The surface this binder covered on the PKD domain of xanthomonalisin, from Xanthomonas sp., was a stretch of beta strands and their adjoining loops, rich in threonine, serine and alanine. Side chains this short offer a partner small nonpolar patches interspersed with hydroxyl groups, and they can leave the backbone within reach.

The target sequence: TNAPPVANFSVATTGLVATFTDSSTDSDGSIASHAWTFGDGSTSTATSPSHTYSAAGTYSVAETVTDNAGATSTKTSSVTVSSSGGTG

The binder, a nanobody of 117 residues, started as: QVQLQESGGGLVQPGGSLRLSCAASGSISSFHFVGWYRQAPGKQRELVAAIFSDGKLLYADSVKGRFTISRDNAKNTVYLQMNSLKPEDTAVYYCTAFDLLLQERYWGQGTQVTVSS

Predicted starting complex, target first:
């Protein structure tokens, strides 16, 4: 049997741009797929994407990872971006 | 509500071939992945093959080189070509699909594949 993956990521924001860094793990296999929903209807399959929002706001971001046995895990985080410049 | 319906299972001798089909009630191109799992008596359900929306393919080690997954988006159908079948391939084969935005996994009813002399 295969242990399920554990989705994880961090985020940094500058203005309307959110930059995500994947830190997902799978203790007895490998991650076959990364998939992201950014809360504005857009998605990505990049491992560690950068996404530019069209408007300031707070968005629910989810990363779903799938391991080599087809098991999935999802982490969700709120991400706030602003048009007047990001946080440092 | 997406519905998945498998067909093509049956009894086959070792070394034989079968082609499974999975018809979907909605567009299969919109799913993050579509694929096949199987469950033999007394065992846990296991991945057989998957095709992701970006075209990446995933196969269980036990079927690599013998099974091929494909899809026909115009027909909303996923196929599993199974060659060089062995008794250990005997199982109920389930079609599955995963919708990323809804975070929902869909399953078919299953089709029995029996490999026996």

A script chose mutations, and each variant was compared with the parent sequence, meaning the best design up to that point. All structures and binding effects described here were computed, not measured.

In the starting model, the binder's CDR1 loop placed H32 against target S33 and A35. From CDR2, F52 and L58 lay over target A32, S33, T66 and N68, while K56 hydrogen-bonded to the backbone of target A32. Framework residues Y37 and L47 met the target around A69 and G70. CDR3 supplied F98, L100, L101 and Q103, which mostly faced threonines, and R105, which hydrogen-bonded to the backbone of target G70.

In the modelling, F33H with F52I appeared to compromise binding. The new histidine in CDR1 hydrogen-bonded to target T66, which phenylalanine had only grazed, and isoleucine kept the old contacts with target S33 and T66 while adding A32. Elsewhere, however, binder H32 and R105 lost their hydrogen bonds and F98 came off target T64, which may have outweighed the local gains.

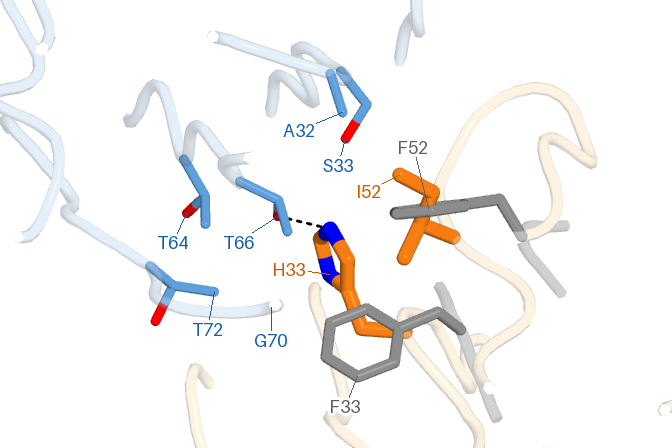
F52I and F33H beside target S33, T66 and G70, with old side chains in gray, new ones in orange and target residues in blue. Throughout, dashed lines are the polar contacts of just the one model drawn; the text follows the consensus of the predictions, so the two can differ.

The binder bearing F52L and R105S was predicted to engage the target far less tightly than the parent sequence. It could not be placed reliably, so its contacts are unknown. Leucine removed the ring that had covered target S33 and T66, and serine was probably too short to reach the backbone of target G70.

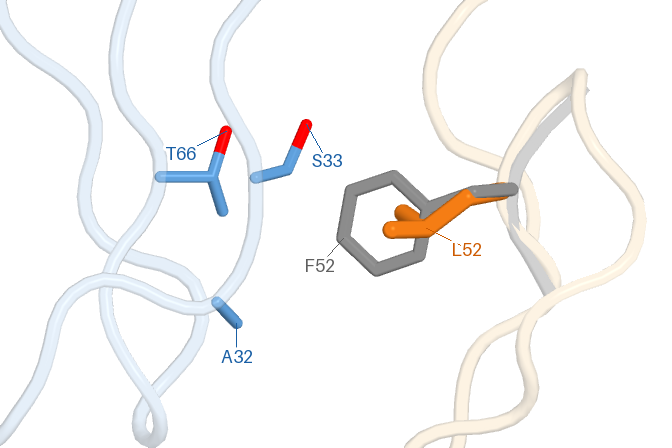
F52L near target A32, S33 and T66, with the variant laid onto the parent's pose.

Combining F98Y and L101S in CDR3 led to a predicted loss of affinity. Tyrosine stayed against target T64 and added a hydrogen bond to it, but binder Q103 lost its bonds to target T64 and T74, perhaps through competition with the new hydroxyl. Serine, meanwhile, hardly reached target T37, where leucine had rested.

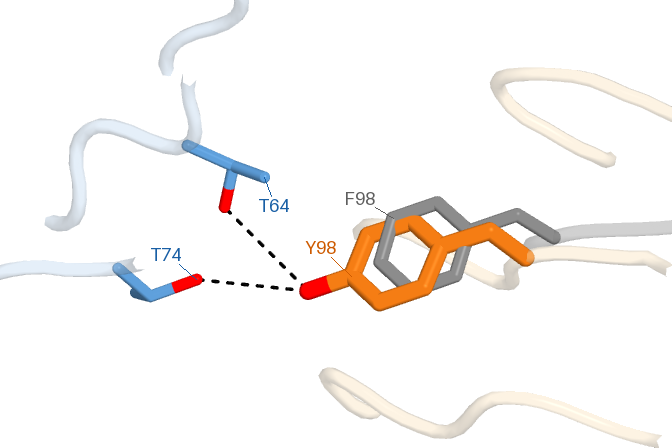
F98Y beside target T64 and T74.

For the F52L and R105F variant, computed binding deteriorated sharply. No dependable bound arrangement emerged. Phenylalanine offers bulk, but its side chain cannot donate the hydrogen bond that arginine had given the backbone of target G70, so size alone seemed a poor replacement.

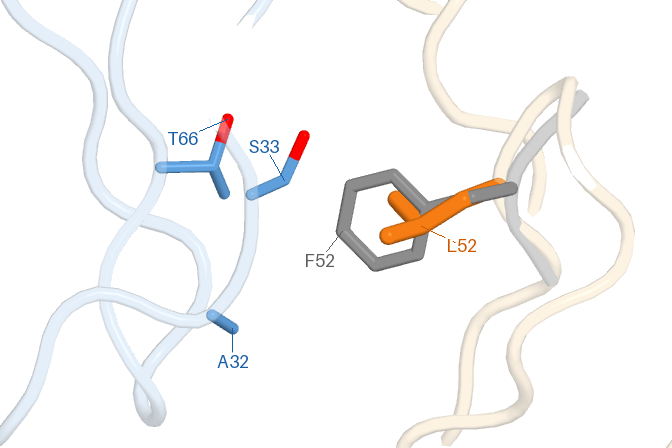
F52L superimposed on the parent's pose, next to target A32, S33 and T66.

By the model's reckoning, the F52L and D54T variant was a weaker binder than the parent sequence. Threonine settled against target T45, which aspartate had only brushed. Leucine gave up target T66 for A32 while keeping S33, and although binder F33 closed in on target T66 and G70, binder R105 lost its backbone bond. Since F52L still allowed a defined complex here, the mutations at binder position 105 probably contributed to the larger losses before.

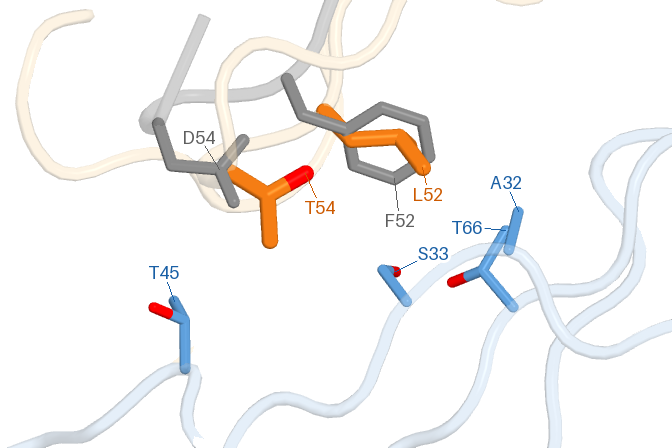
F52L and D54T with target A32, S33, T45 and T66.

In the calculations, L58F with F98Y appeared to compromise binding severely. Binder L58 had fitted against target A32 and N68, where a rigid ring might be too bulky, and tyrosine added a hydroxyl to the ring facing target T64. Without a trustworthy structure, the effects could not be separated.

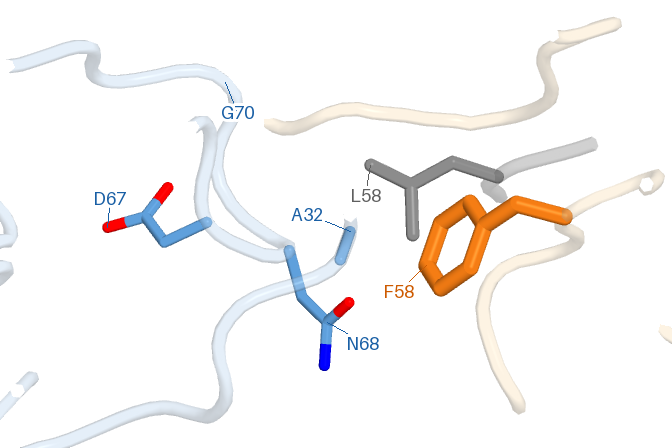
L58F among target A32, D67, N68 and G70.

The binder bearing H32W and F33M was predicted to hold the target more tightly than the parent sequence. Tryptophan kept histidine's hydrogen bond to target S33 and its contact with A35, then spread across target T64, V65 and T66. Methionine made no lasting contact, binder L101 picked up target G41, and binder R105 lost its backbone bond. A broad ring lying over short side chains is a plausible source of the gain, though neither mutation was tested alone. Both were carried forward.

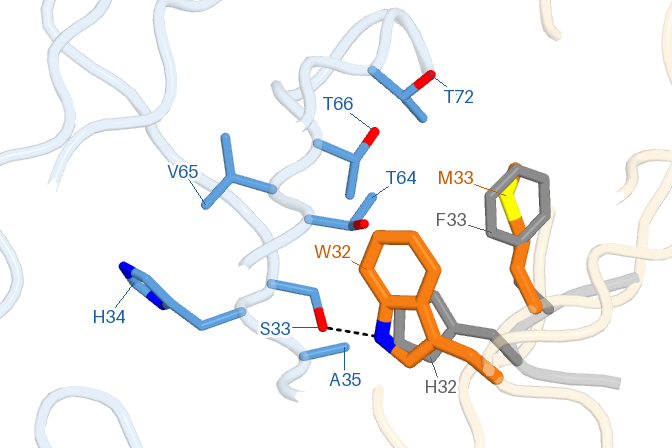
H32W and F33M with target S33, A35, T64, V65 and T66.

Pairing F52Y with L100M brought a large predicted loss of affinity. Tyrosine preserved the packing on target S33 and T66 and added a hydrogen bond to T66. Methionine held on to target A35 and T43 but let go of T37, and binder Q103 lost its bond to target T64. These modest changes did not readily explain so steep a drop.

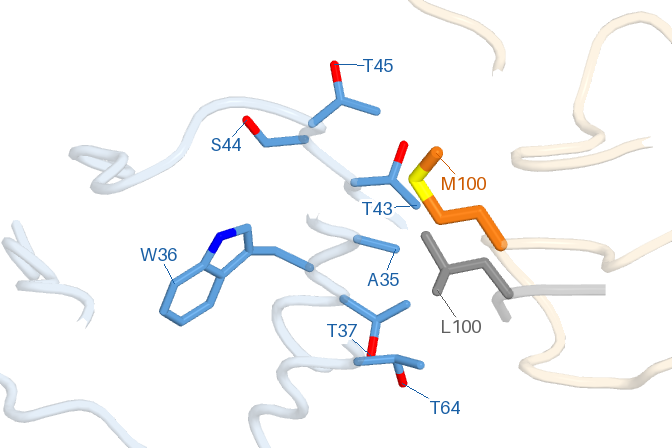
L100M near target A35, T37, T43 and T64.

For the D54Y and R105S variant, modelled binding fell steeply, and no convincing complex formed. In the parent sequence, binder D54 sat against target T45, where tyrosine would need much more room. Binder R105 only skimmed target G70 and T72 at this stage, so its direct contacts explained little.

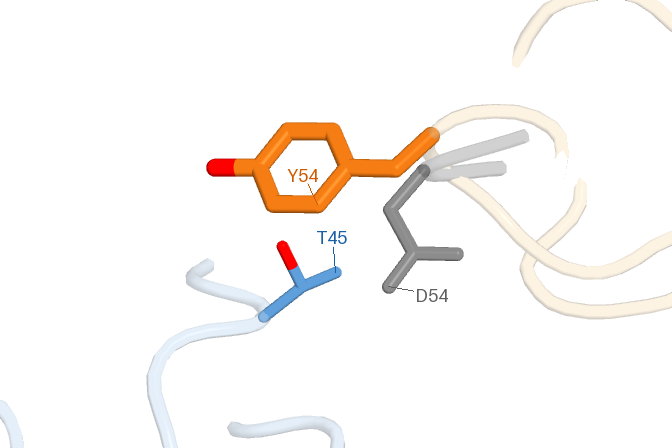
D54Y beside target T45, with the variant overlaid on the parent's pose.

The model judged the D54L and F98W variant a far weaker binder than the parent sequence. Leucine removed a charged group beside the polar target T45, and tryptophan enlarged a ring that had lightly touched target T64. Either might have been a poor fit, but the binder's position was too uncertain to tell.

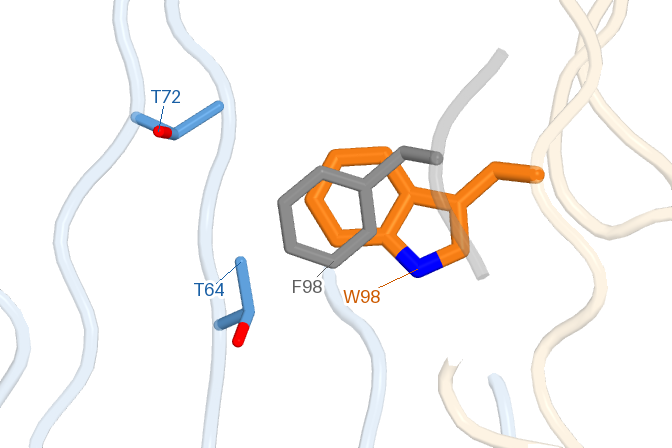
F98W with target T64 and T72.

According to the modelling, W32Y, F98Y, L101F and R105K together appeared to boost binding. Binder Y32 covered less ground than tryptophan, but it stayed on target S33 and A35 and hydrogen-bonded to T66 as well as S33, a good match for this hydroxyl-rich patch. Binder Y98 pressed against target T64, F101 took over leucine's contacts with target T37, G41 and T43, and K105 restored the bond to the target G70 backbone. Binder Q103 gained packing on target T74 but lost its bond to T64. The whole set entered the parent sequence, with no single mutation able to claim the credit.

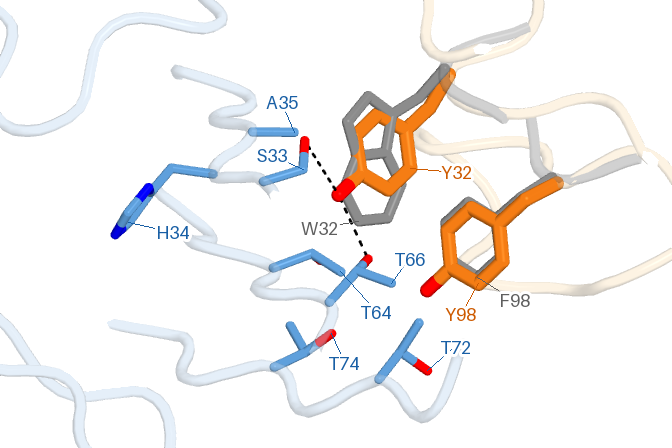
W32Y and F98Y beside target S33, A35, T64 and T66.

With the reversions Y98F and K105R, the binder was expected to engage the target more tightly than the parent sequence. Phenylalanine still rested on target T64, and arginine still bonded to the backbone of target G70. The difference lay at binder Q103, which regained hydrogen bonds to target T64 and T74. This fitted the idea that a hydroxyl at binder position 98 interfered with the glutamine, although arginine may also have helped. Both reversions were kept.

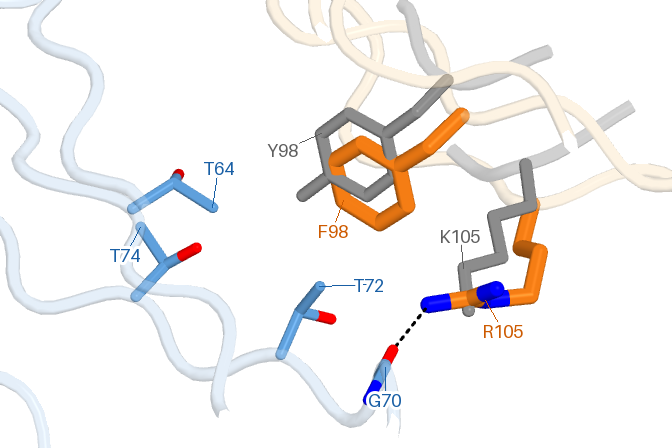
Y98F and K105R with target T64, G70, T72 and T74.

D54Y plus Q103H gave a large drop in predicted affinity. Tyrosine maintained the contact with target T45 and added a hydrogen bond to target S33. Histidine stayed against target T74 but made none of glutamine's hydrogen bonds to T64 and T74. A flexible amide, able to donate and accept at once, may bridge these threonines better than a rigid ring.

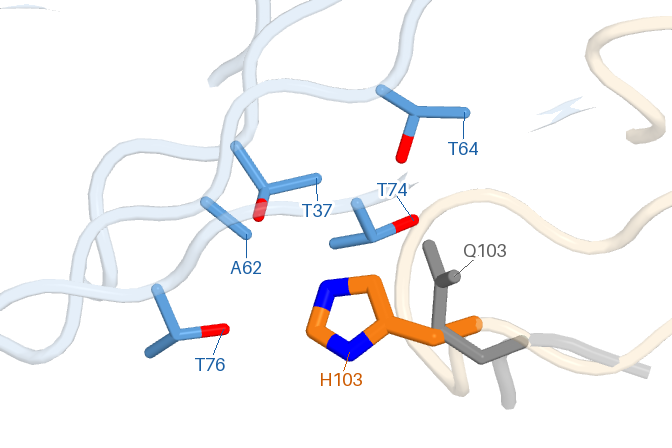
Q103H near target A62, T64 and T74.

For the Y32T and F98M variant, binding was predicted to deteriorate greatly, and the model found no reliable placement. Threonine has a hydroxyl but probably lacked tyrosine's reach between target S33 and T66, while methionine replaced the flat ring on target T64 with a flexible chain.

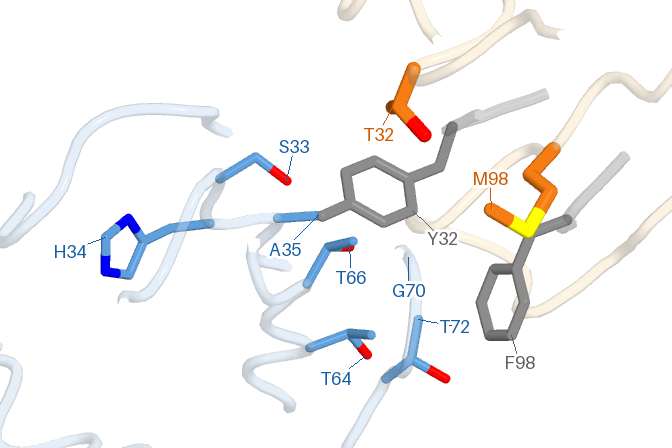
Y32T and F98M among target S33, A35, T64 and T66.

By the model's estimate, the variant with Y32F, F52M, L58G and F101L bound far more weakly than the parent sequence. Lacking a hydroxyl, binder F32 lost the bonds to target S33 and T66 and lay on A35 and T64. Methionine kept only target T66, glycine largely vacated the space by target A32 and N68, and leucine merely brushed target T37 and T43. The whole binder shifted, gaining contacts with target A62 and T72 but losing others at T45, T64 and G70. The trimmed side chains may jointly have held it in register.

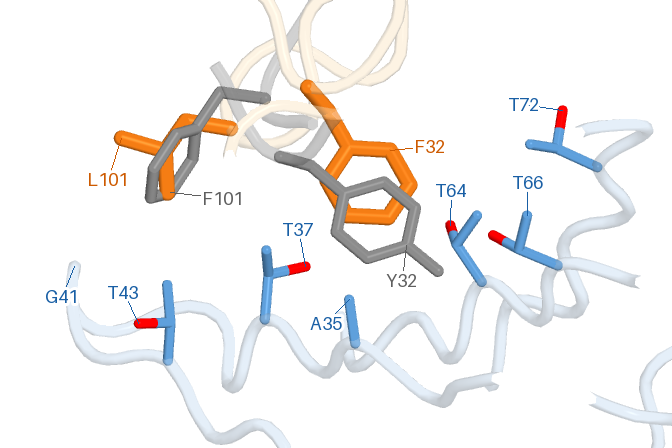
Y32F and F101L with target A35, T37, T43, T64 and T66.

In the calculations, F52S, L58N, F101S and R105S appeared to undermine binding badly, leaving no credible bound structure. Small polar residues replaced the hydrophobic ones that had covered target S33 and T66, A32 and N68, and T37 and T43, and the arginine that reached target G70 was gone too. Even a hydroxyl-rich surface has methyl groups to bury, which these replacements would probably do poorly.

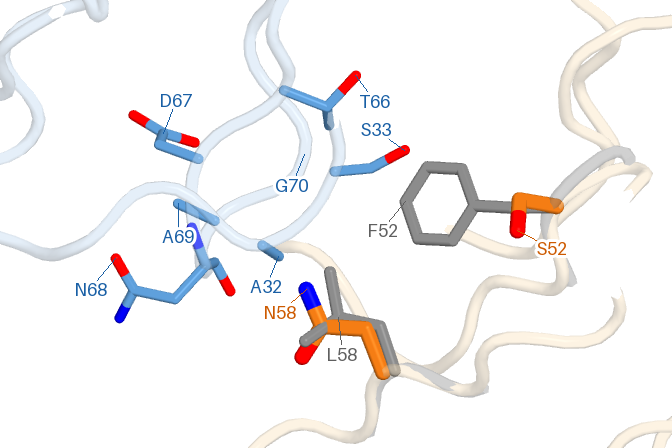
L58N and F52S laid onto the parent's pose, near target A32, S33, T66 and N68.

The binder carrying Y32L and L100H was modelled as gripping far less tightly than the parent sequence. Its orientation was unresolved, but leucine's side chain could not have reproduced tyrosine's hydrogen bonds to target S33 and T66. Histidine also put a polar ring where binder L100 had nestled among target A35, T37 and T64.

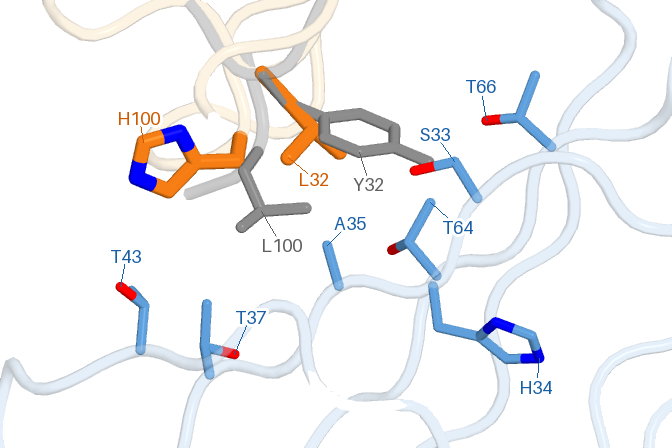
Y32L and L100H overlaid on the parent's pose, beside target S33, A35, T37 and T66.

Y32A together with F101G produced a large loss in computed affinity, with no well-defined complex. The mutations stripped away the ring over target S33 and A35 and the ring over target T37 and T43. The target's short side chains could presumably do little to fill the gaps.

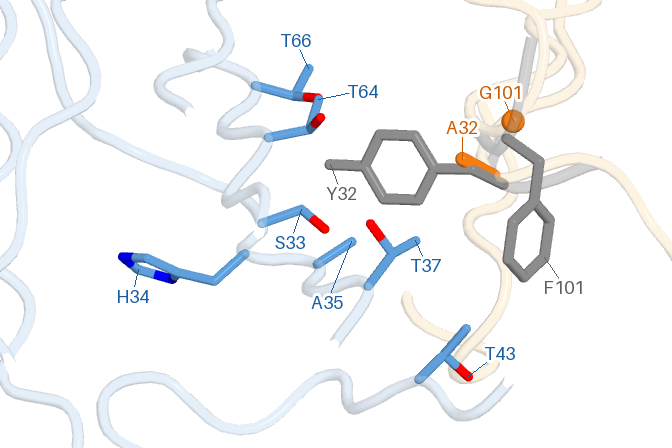
Y32A and F101G on the parent's pose, with target S33, A35, T37 and T43.

For the variant with L58M, F101K, Q103T and R105E, predicted binding worsened greatly, and its contacts could not be read with confidence. Methionine changed the shape facing target A32 and N68, lysine brought a charge to the patch at target T37 and T43, and threonine was probably too short to bridge target T64 and T74. Glutamate, unlike arginine, would have no side-chain hydrogen to offer the backbone of target G70.

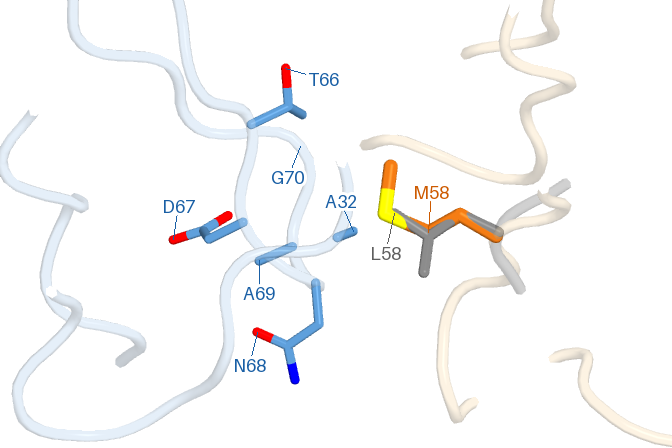
L58M near target A32, D67, N68 and A69.

The best design overall was the one reached through Y98F and K105R: QVQLQESGGGLVQPGGSLRLSCAASGSISSFYMVGWYRQAPGKQRELVAAIFSDGKLLYADSVKGRFTISRDNAKNTVYLQMNSLKPEDTAVYYCTAFDLFLQERYWGQGTQVTVSS

It differed from the start by H32Y, F33M and L101F. It was predicted to bind far better than the starting design, with moderate confidence in the modelled interface.

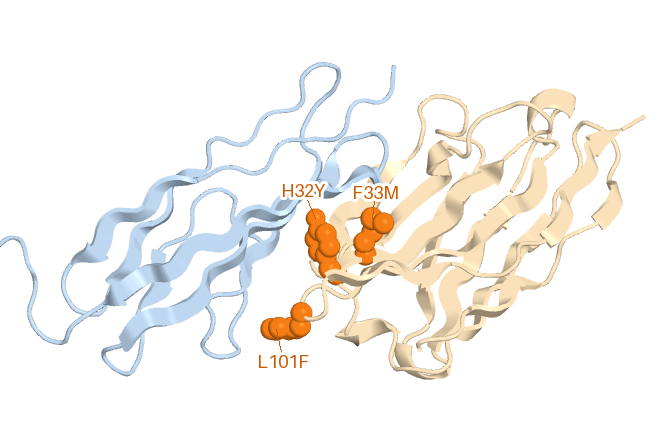
The whole final complex, with the target in pale blue, the binder in pale orange and the side chains that differ from the start as orange spheres.

On this target, the predictions favored broad side chains laid over short ones, with well-placed hydrogen bonds among them. At binder position 32 they preferred a large aromatic that could also hydrogen-bond, with tyrosine linking target S33 and T66. Binder F52, L58, F98, L100 and F101 supplied the hydrophobic cover, whereas M33 came along without a steady contact of its own. The favored polar anchors were binder Q103, bridging target T64 and T74, and a long donor at position 105, arginine or possibly lysine, for the target G70 backbone. Binder D54 rested on target T45, and the framework's Y37 and L47, never varied, held target G70 and A69.

Because mutations always came in groups, the warnings are inferences. The predictions argued against small or aliphatic residues at binder position 32, small or charged ones at 101, and the loss of the basic side chain at 105. No variant that replaced binder F52, D54, L58, L100 or Q103 came out ahead. They also favored caution about adding hydrogen bonds to the target's many hydroxyls, since variants that gained a new bond often lost an established one nearby.